Mutating a nanobody against a bacterial protein tyrosine phosphatase

Our target is a protein tyrosine phosphatase from an unclassified Microbacterium: MNVCFVCFGNVCRSPTAEIIFFELVKEAGLSESIRVTSAGVAAVSGQPLDQGSAATLRRHGYRHLAHSARRFGPHWFDNCDLIMVSDAEVAQHVLDSARTDEERQRVRLLAPDGVPNPWGGDRTAYESAYDSIDRACRELLRSLRPDAAPGALGQA

Our starting binder is this nanobody: QVQLQESGGGLVQPGGSLRLSCAASGLTSGRNTMSWYRQAPGKERELVATTSSSGSNIQYADSVKGRFTISRDNAKNTVSLQMNSLKPEDTAVYYCNLLLFVGYIILLYWGQGTQVTVSS

This is the structural model for those sequences.
Amino acid sequence: MNVCFVCFGNVCRSPTAEIIFFELVKEAGLSESIRVTSAGVAAVSGQPLDQGSAATLRRHGYRHLAHSARRFGPHWFDNCDLIMVSDAEVAQHVLDSARTDEERQRVRLLAPDGVPNPWGGDRTAYESAYDSIDRACRELLRSLRPDAAPGALGQA
Amino acid sequence: QVQLQESGGGLVQPGGSLRLSCAASGLTSGRNTMSWYRQAPGKERELVATTSSSGSNIQYADSVKGRFTISRDNAKNTVSLQMNSLKPEDTAVYYCNLLLFVGYIILLYWGQGTQVTVSS
């Protein structure tokens, strides 16, 4: 299963989700079953993880923070079984790229109310985004386990 | 069932104005985004303007900024597009679009479209 996290720039929210979810998958022993990536609908390719997001992840004990921003495009549907979008604006862009109803059905919100973009904000903005993403990633992993309860992340 | 109905299209001279309207029937309460898209012959569909149900997130395509104004009436579940200073390149079928957020699920609805023709 290929899970892709998508935000606007691929420097704050989606790489934070990728880093968190990758470690959760690894800790659960699911690395051979679940692959994790991220992209941004307006990403500038090659940009590193935002310094505010990097600092936040370090405070929470994450050490492997290498990241290179990737631009989301229609071909991402070919390699992604589930696309987790950070907010309504990103959802609009991703769904515009979808070519079929099947591709549209792979798109889900990362969190029910979205995750506010912390870029340019203070430490509280980055910690709030982190807490929302961490909660969302834990719930996502729970829903993807073979014995998950029906409807944990809605229907496809 | 949610259904979207556009109205207000027509033929107008360059520099003229039109007001498009889209009514959403069957829409229950919930967080959503209503948008206007357009598609000219031989071109891909493009986003024109968008607004959230809170009204706080309004965005426009660069080609229409300062000329078009999106507004919505949440009591009537209606979105409108005031189009001023119309140009021949604004000629297209205009589609109403709704994204409805139900937990993690994103439901997508389209209207049938209304033709706007800007010609002398």

The site combines a helical face of the target, running from Ala88 to Asp96, with a strand from Val107 to Leu109 and the loop that follows, including Pro112 and Asp113. The binder's Ser35, Tyr37 and Gln59 hydrogen bond to the helix, its CDR3 lies along the strand, and Arg31 in CDR1 reaches the loop. Numbering is sequential along each chain, with no antibody scheme applied.

Every structure and binding effect you will meet here is computed, not measured. At each step we mutate the working design, meaning the best one so far, and compare the two.

We begin with L108E in CDR3, which the prediction places above the starting design. The binder's leucine rested against the target's Arg104, and glutamate forms a salt bridge there instead. A polar group plausibly suits that charged neighbor better. Meanwhile, the binder's Thr50 gains a hydrogen bond to the target's Gln92, and its Asn97 loses one. We carry L108E forward.

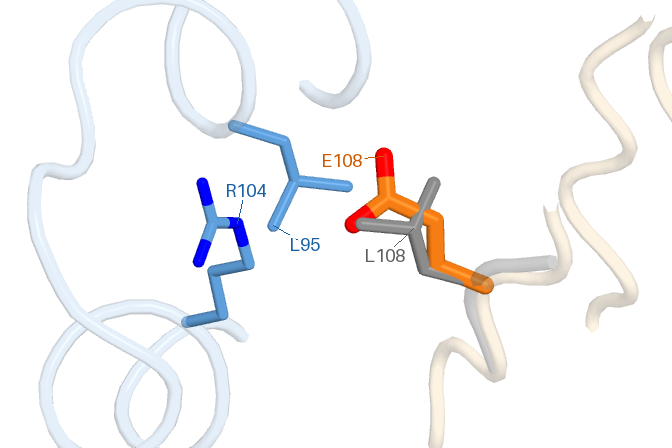
L108E near the target's Leu95 and Arg104, with the old side chain gray, the new one orange and target residues blue. Dashes in these pictures mark polar contacts in a single prediction; only those that persist from model to model count as bonds in the text.

Next is G103Y, also in CDR3, and this variant shows essentially unchanged predicted binding. Glycine only grazed the target's Leu109 and Pro112, whereas tyrosine lies against Pro112. Aromatic rings often pair well with proline, but here the added contact brings no clear benefit. We keep glycine.

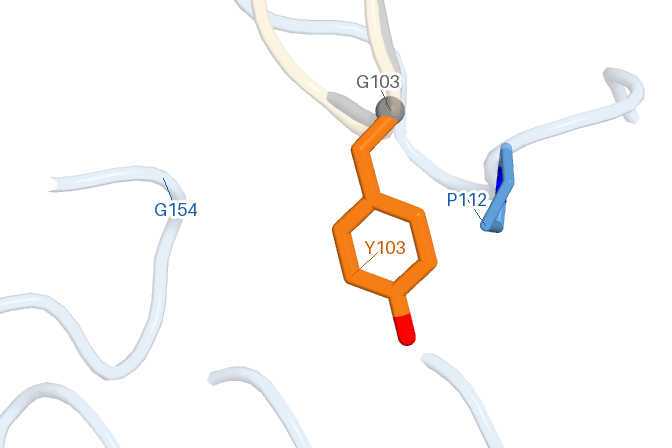
G103Y with the target's Pro112 and Gly154.

According to the prediction, R31Y makes the binder much worse at holding the target. Arginine donated a hydrogen bond to the backbone of the target's Pro112 and lay against Asp113. Tyrosine leaves that loop for the target's Ala88. Although the binder's Phe101 picks up the target's Ala91, its Ser35 and Thr50 both lose their hydrogen bonds to Gln92. Extra nonpolar contact seems a poor trade for these polar links, and arginine stays.

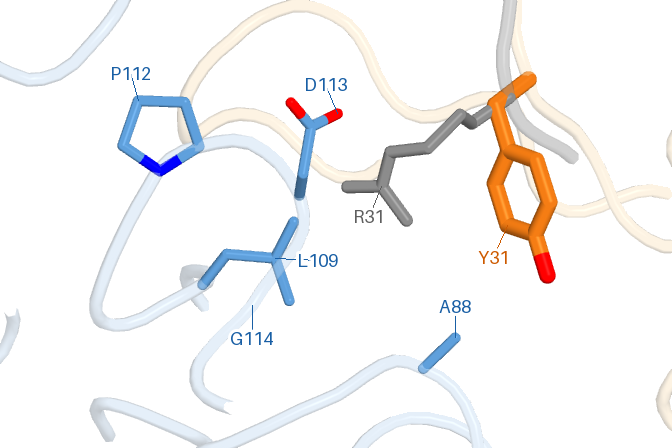
R31Y with the target's Ala88, Pro112 and Asp113.

In the Q59F+I105V variant, modelled recognition of the target is far poorer. In CDR2, Gln59 hydrogen bonded to the target's Glu89, which phenylalanine cannot do, and the ring merely brushes His93. In CDR3, the shorter valine gives up isoleucine's contact with the target's Arg108. The binder's Thr50 bond goes too. Either mutation could be responsible, and we take neither.

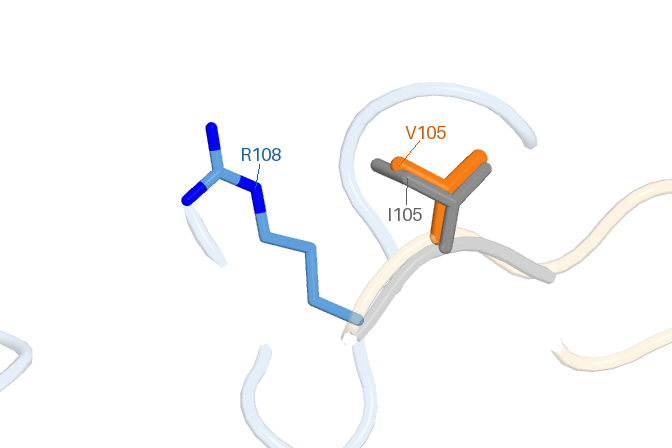
I105V with the target's Arg108.

Scoring Y104L+E108L against the target places its predicted binding about level with the working design. Leucine at binder position 104 keeps the backbone hydrogen bond to the target's Leu109 and still touches Ala111 and Pro112, exchanging contacts with Leu110 and Leu153 for packing on Leu109. Restoring Leu108 removes the salt bridge, and the Thr50 bond disappears again. So the tyrosine ring looks replaceable in this combination, though opposing effects could be cancelling. The working design stands.

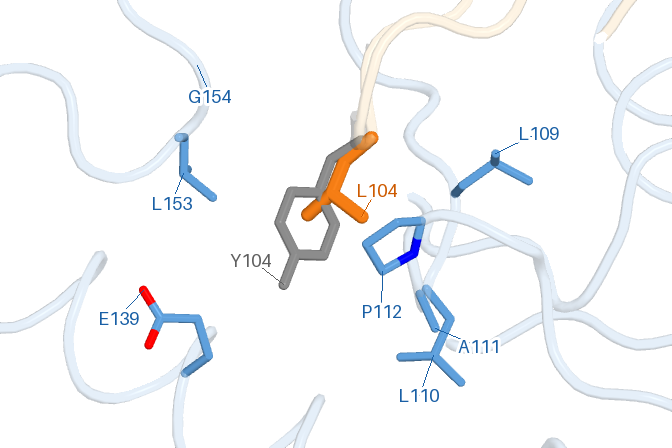
Y104L with the target's Leu109 through Pro112, Glu139 and Leu153.

The R31K+S35T variant shows much poorer predicted binding. Lysine forms a salt bridge with the target's Asp113 but lacks arginine's hydrogen bond to the Pro112 backbone. Threonine retains a hydroxyl, yet loses serine's bond to the target's Gln92, and Thr50 loses its bond as well. We cannot divide the blame, but notice that two conservative substitutions can preserve chemical character while losing hydrogen bond geometry. We drop both.

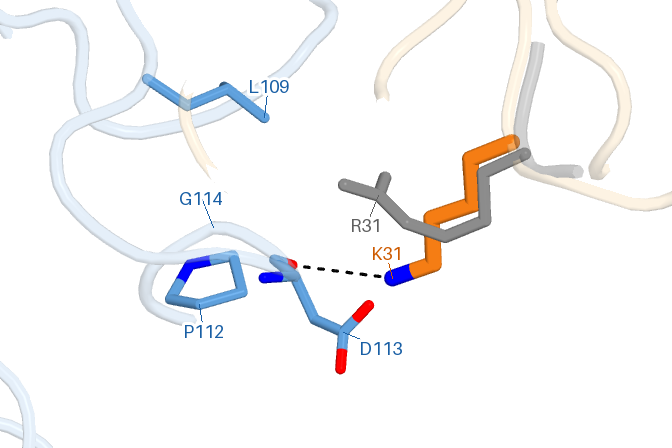
R31K with the target's Leu109, Pro112, Asp113 and Gly114.

With F101W+Y104S, the prediction has the binder holding the target far less well. The binder's Phe101 sat against the target's Ala88 and Leu109, and its Tyr104 covered the neighboring loop. The variant has no reliable placement, so we cannot read new contacts. Tryptophan might crowd the surface, or serine might cover too little of it. Neither is kept.

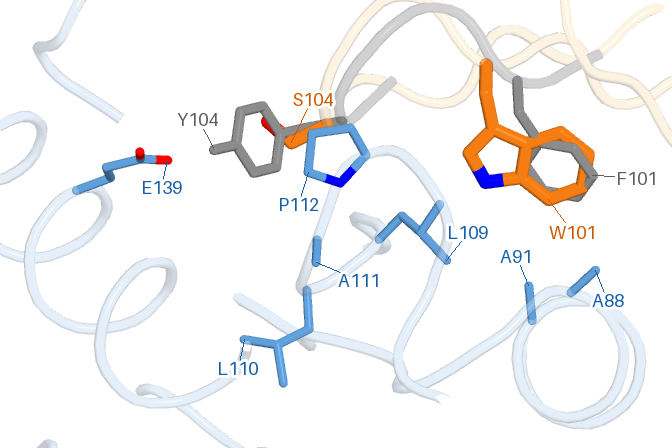
F101W+Y104S with the target's Ala88, Ala91 and Leu109 through Pro112.

In the G103P variant, predicted recognition is far weaker. Glycine made only glancing contact with the target, yet with proline no trustworthy binding position emerges. Since tyrosine was tolerated here, size is an unlikely explanation. Proline restricts the backbone and removes its amide hydrogen, which may keep CDR3 from taking the shape it needs. Glycine remains.

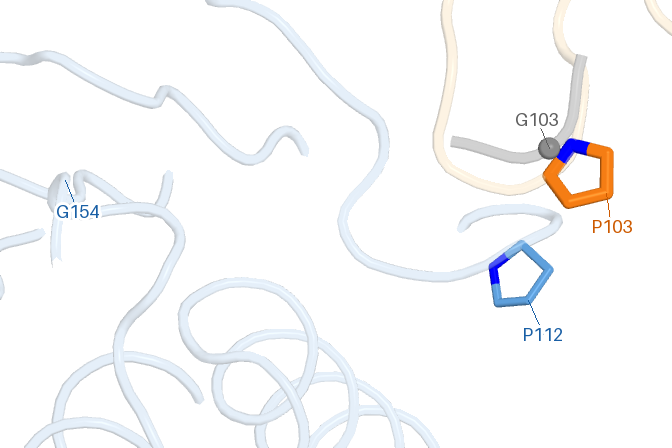
G103P with the target's Pro112 and Gly154.

The prediction puts I106V below the working design. The binder's isoleucine spanned the target's Val107, Arg108 and Leu109, while valine, one carbon shorter, keeps only Arg108. That suggests the extra reach helps fill the surface along the strand. The Thr50 bond is also lost, but that happened with Y104L+E108L at no evident net cost. We retain isoleucine.

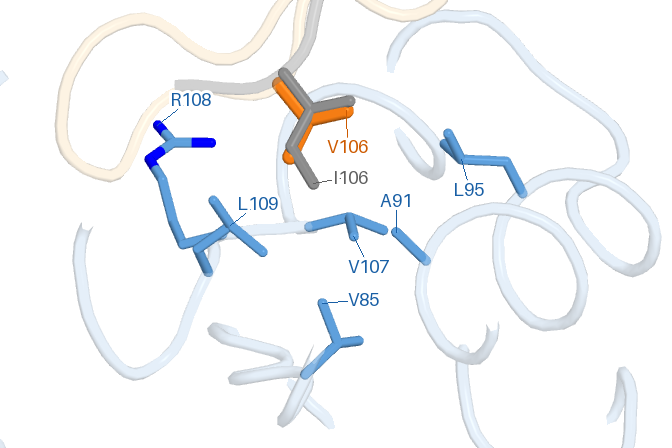
I106V with the target's Leu95, Val107, Arg108 and Leu109.

The T33L+I105L variant shows better predicted binding. In CDR1, threonine scarcely reached the target's Ala88 and Gln92, and leucine now sits against both. At binder position 105, leucine meets the target's Arg108 just as isoleucine did. Fuller packing on the helix is a tempting explanation, but neither mutation is tested alone. Both join Glu108 in the working design.

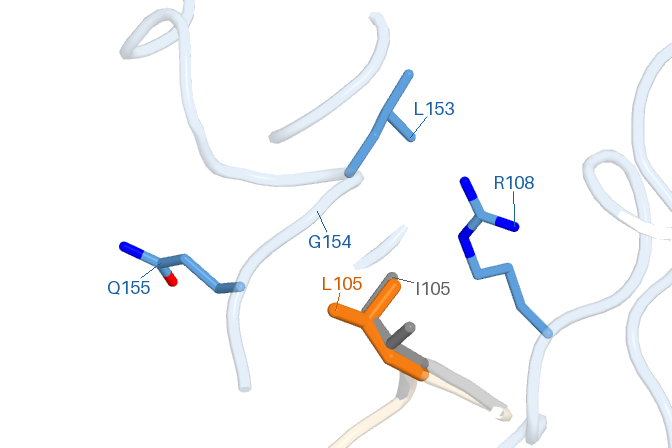
I105L with the target's Arg108, Leu153, Gly154 and Gln155.

According to the prediction, Y104P leaves the binder much less able to hold the target. Tyrosine paired its backbone with the target's Leu109, covered Leu110 through Pro112 and, in this working design, hydrogen bonded to Glu139. The variant binds in a different pose, with proline against the target's Arg99. Leucine preserved the backbone pairing earlier, so proline's rigid ring and missing amide hydrogen are likely culprits. We keep tyrosine.

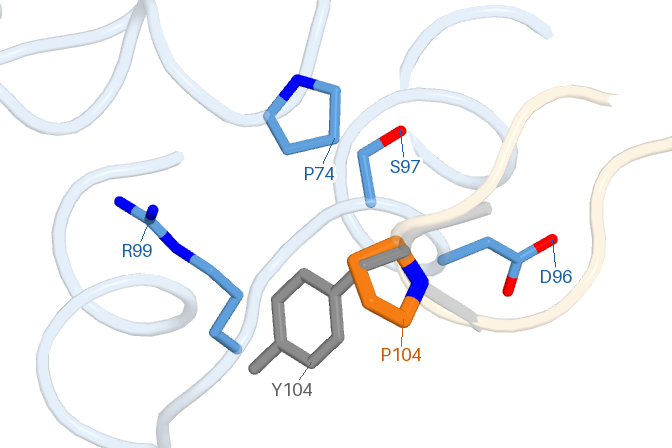
Y104P with the target's Pro74, Asp96, Ser97 and Arg99, the previous binder superimposed on this variant's pose.

In the G103I+E108R variant, computed recognition is far poorer. Isoleucine, like glycine, only skims the target's Leu109 and Pro112. Arginine finds a salt bridge to the target's Asp96, but brings a positive charge close to Arg104, glutamate's former partner. Repulsion is a plausible cause, though the branched isoleucine could also strain CDR3. Both are set aside.

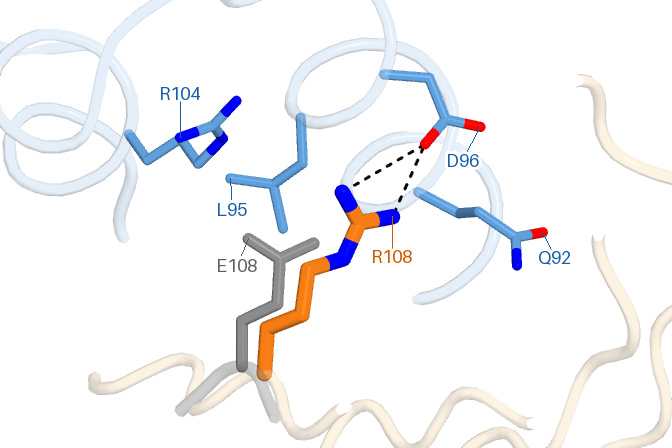
E108R with the target's Gln92, Leu95, Asp96 and Arg104.

For F101G, predicted binding falls below that of the working design. The binder's phenylalanine bridged the target's Ala88 on the helix and Leu109 on the strand, and glycine leaves only a faint touch on Leu109. The ring probably earns its place by covering this nonpolar patch, so it stays.

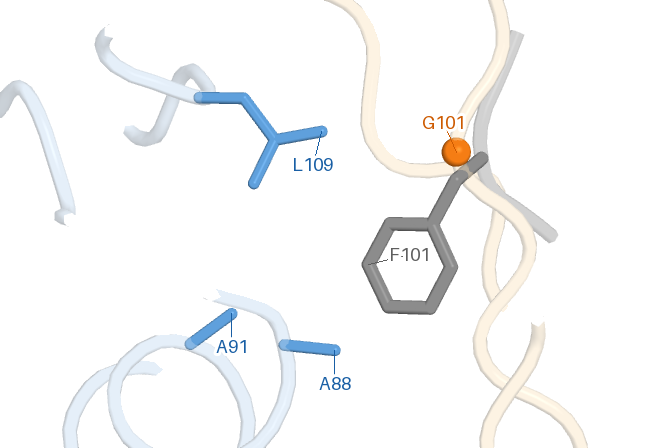
F101G with the target's Ala88, Ala91 and Leu109.

The E108S variant shows improved predicted binding. The salt bridge to the target's Arg104 disappears, and serine makes no lasting contact at all, so the contacts do not explain the gain. Perhaps a small polar residue avoids the cost of desolvating a charge or fixing a long side chain. Either way, the salt bridge is dispensable. Ser108 enters the working design, alongside Leu33 and Leu105.

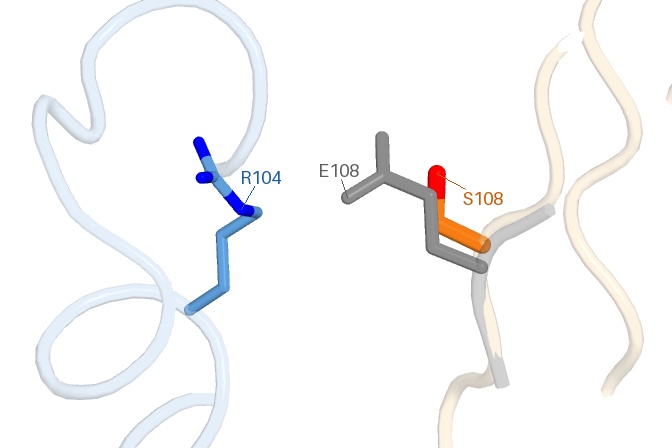
E108S with the target's Arg104.

By the prediction, S52A in CDR2 makes the binder about as good at holding the target as before. Neither serine nor alanine makes steady contact with the target, so removing the hydroxyl has little to disturb. We leave serine in place.

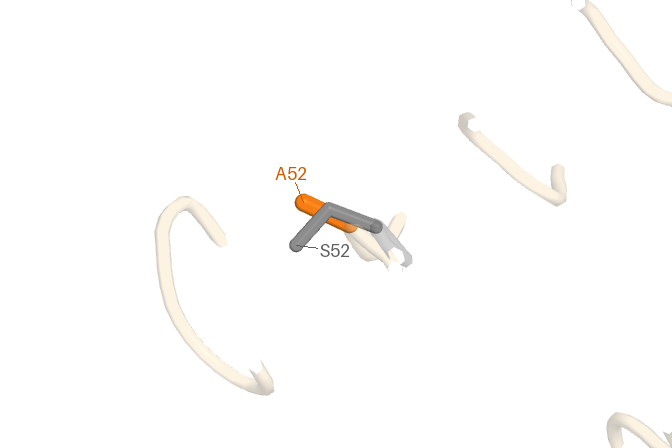
S52A, with no target residue close enough to draw.

In the R31Y+G103Y variant, predicted recognition is much poorer. Tyr31 gives up arginine's hold on the target's Pro112 and Asp113 and hardly reaches Ala88. The binder's Tyr103 lies on Pro112 and its Phe101 gains Ala91, while its Gln59 loses the bond to Glu89. On an earlier working design, R31Y alone was very damaging and G103Y was neutral, which points to the loss of arginine. We adopt neither.

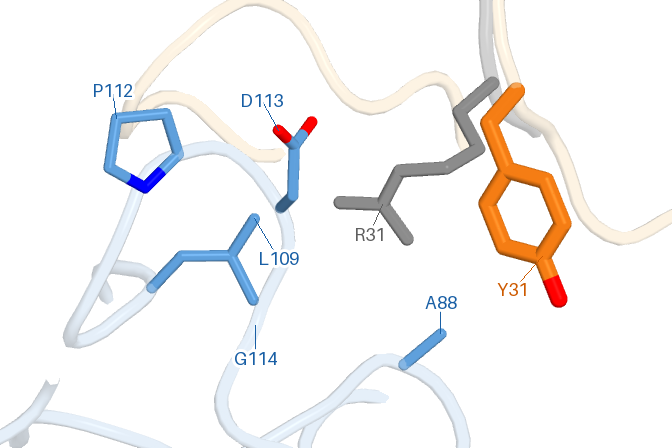
R31Y with the target's Ala88, Leu109, Pro112 and Asp113.

The best design overall therefore carries T33L+I105L+L108S relative to the start. Its predicted binding is far better, and its interface is modelled with confidence. Here is its sequence: QVQLQESGGGLVQPGGSLRLSCAASGLTSGRNLMSWYRQAPGKERELVATTSSSGSNIQYADSVKGRFTISRDNAKNTVSLQMNSLKPEDTAVYYCNLLLFVGYLILSYWGQGTQVTVSS

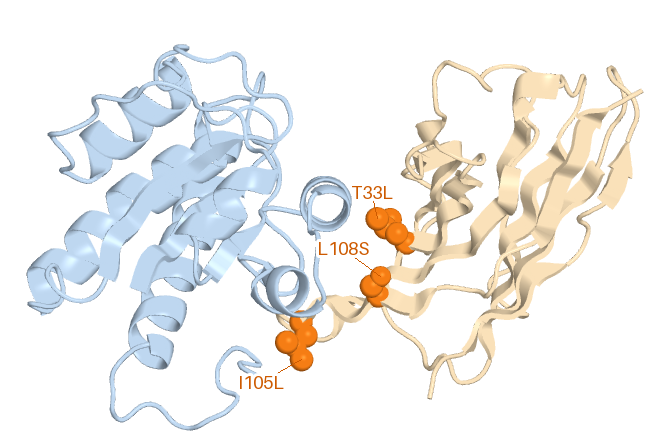
The final complex, with the target pale blue, the binder pale orange and side chains that differ from the start as orange spheres.

So what does this target want? Along its strand, the predictions favor a CDR3 that pairs its backbone with the target's Leu109 through position 104. That position carries tyrosine, with leucine tolerated in one combination. Around it they favor substantial hydrophobic side chains: the binder's Phe101 over Ala88 and Leu109, Leu105 against Arg108, and Ile106 across Val107 to Leu109.

At the target's loop, they favor the binder's Arg31, bonding to the Pro112 backbone beside Asp113. On the helix, the best design offers hydrogen bonds from Ser35, Tyr37 and Thr50 to the target's Gln92, from Tyr37 to Asp96, and from Gln59 to Glu89, with Leu33, Leu47 and Leu99 packing nearby. At binder position 108, facing the target's Arg104, a small polar serine fares best among the residues tried.

The predictions argue against proline at binder positions 103 and 104, tyrosine at 31, and trimming Phe101 or Ile106. More tentatively, because these mutations came in pairs, they discourage lysine at 31, disturbing the polar partners of the helix, and placing a positive charge beside the target's Arg104.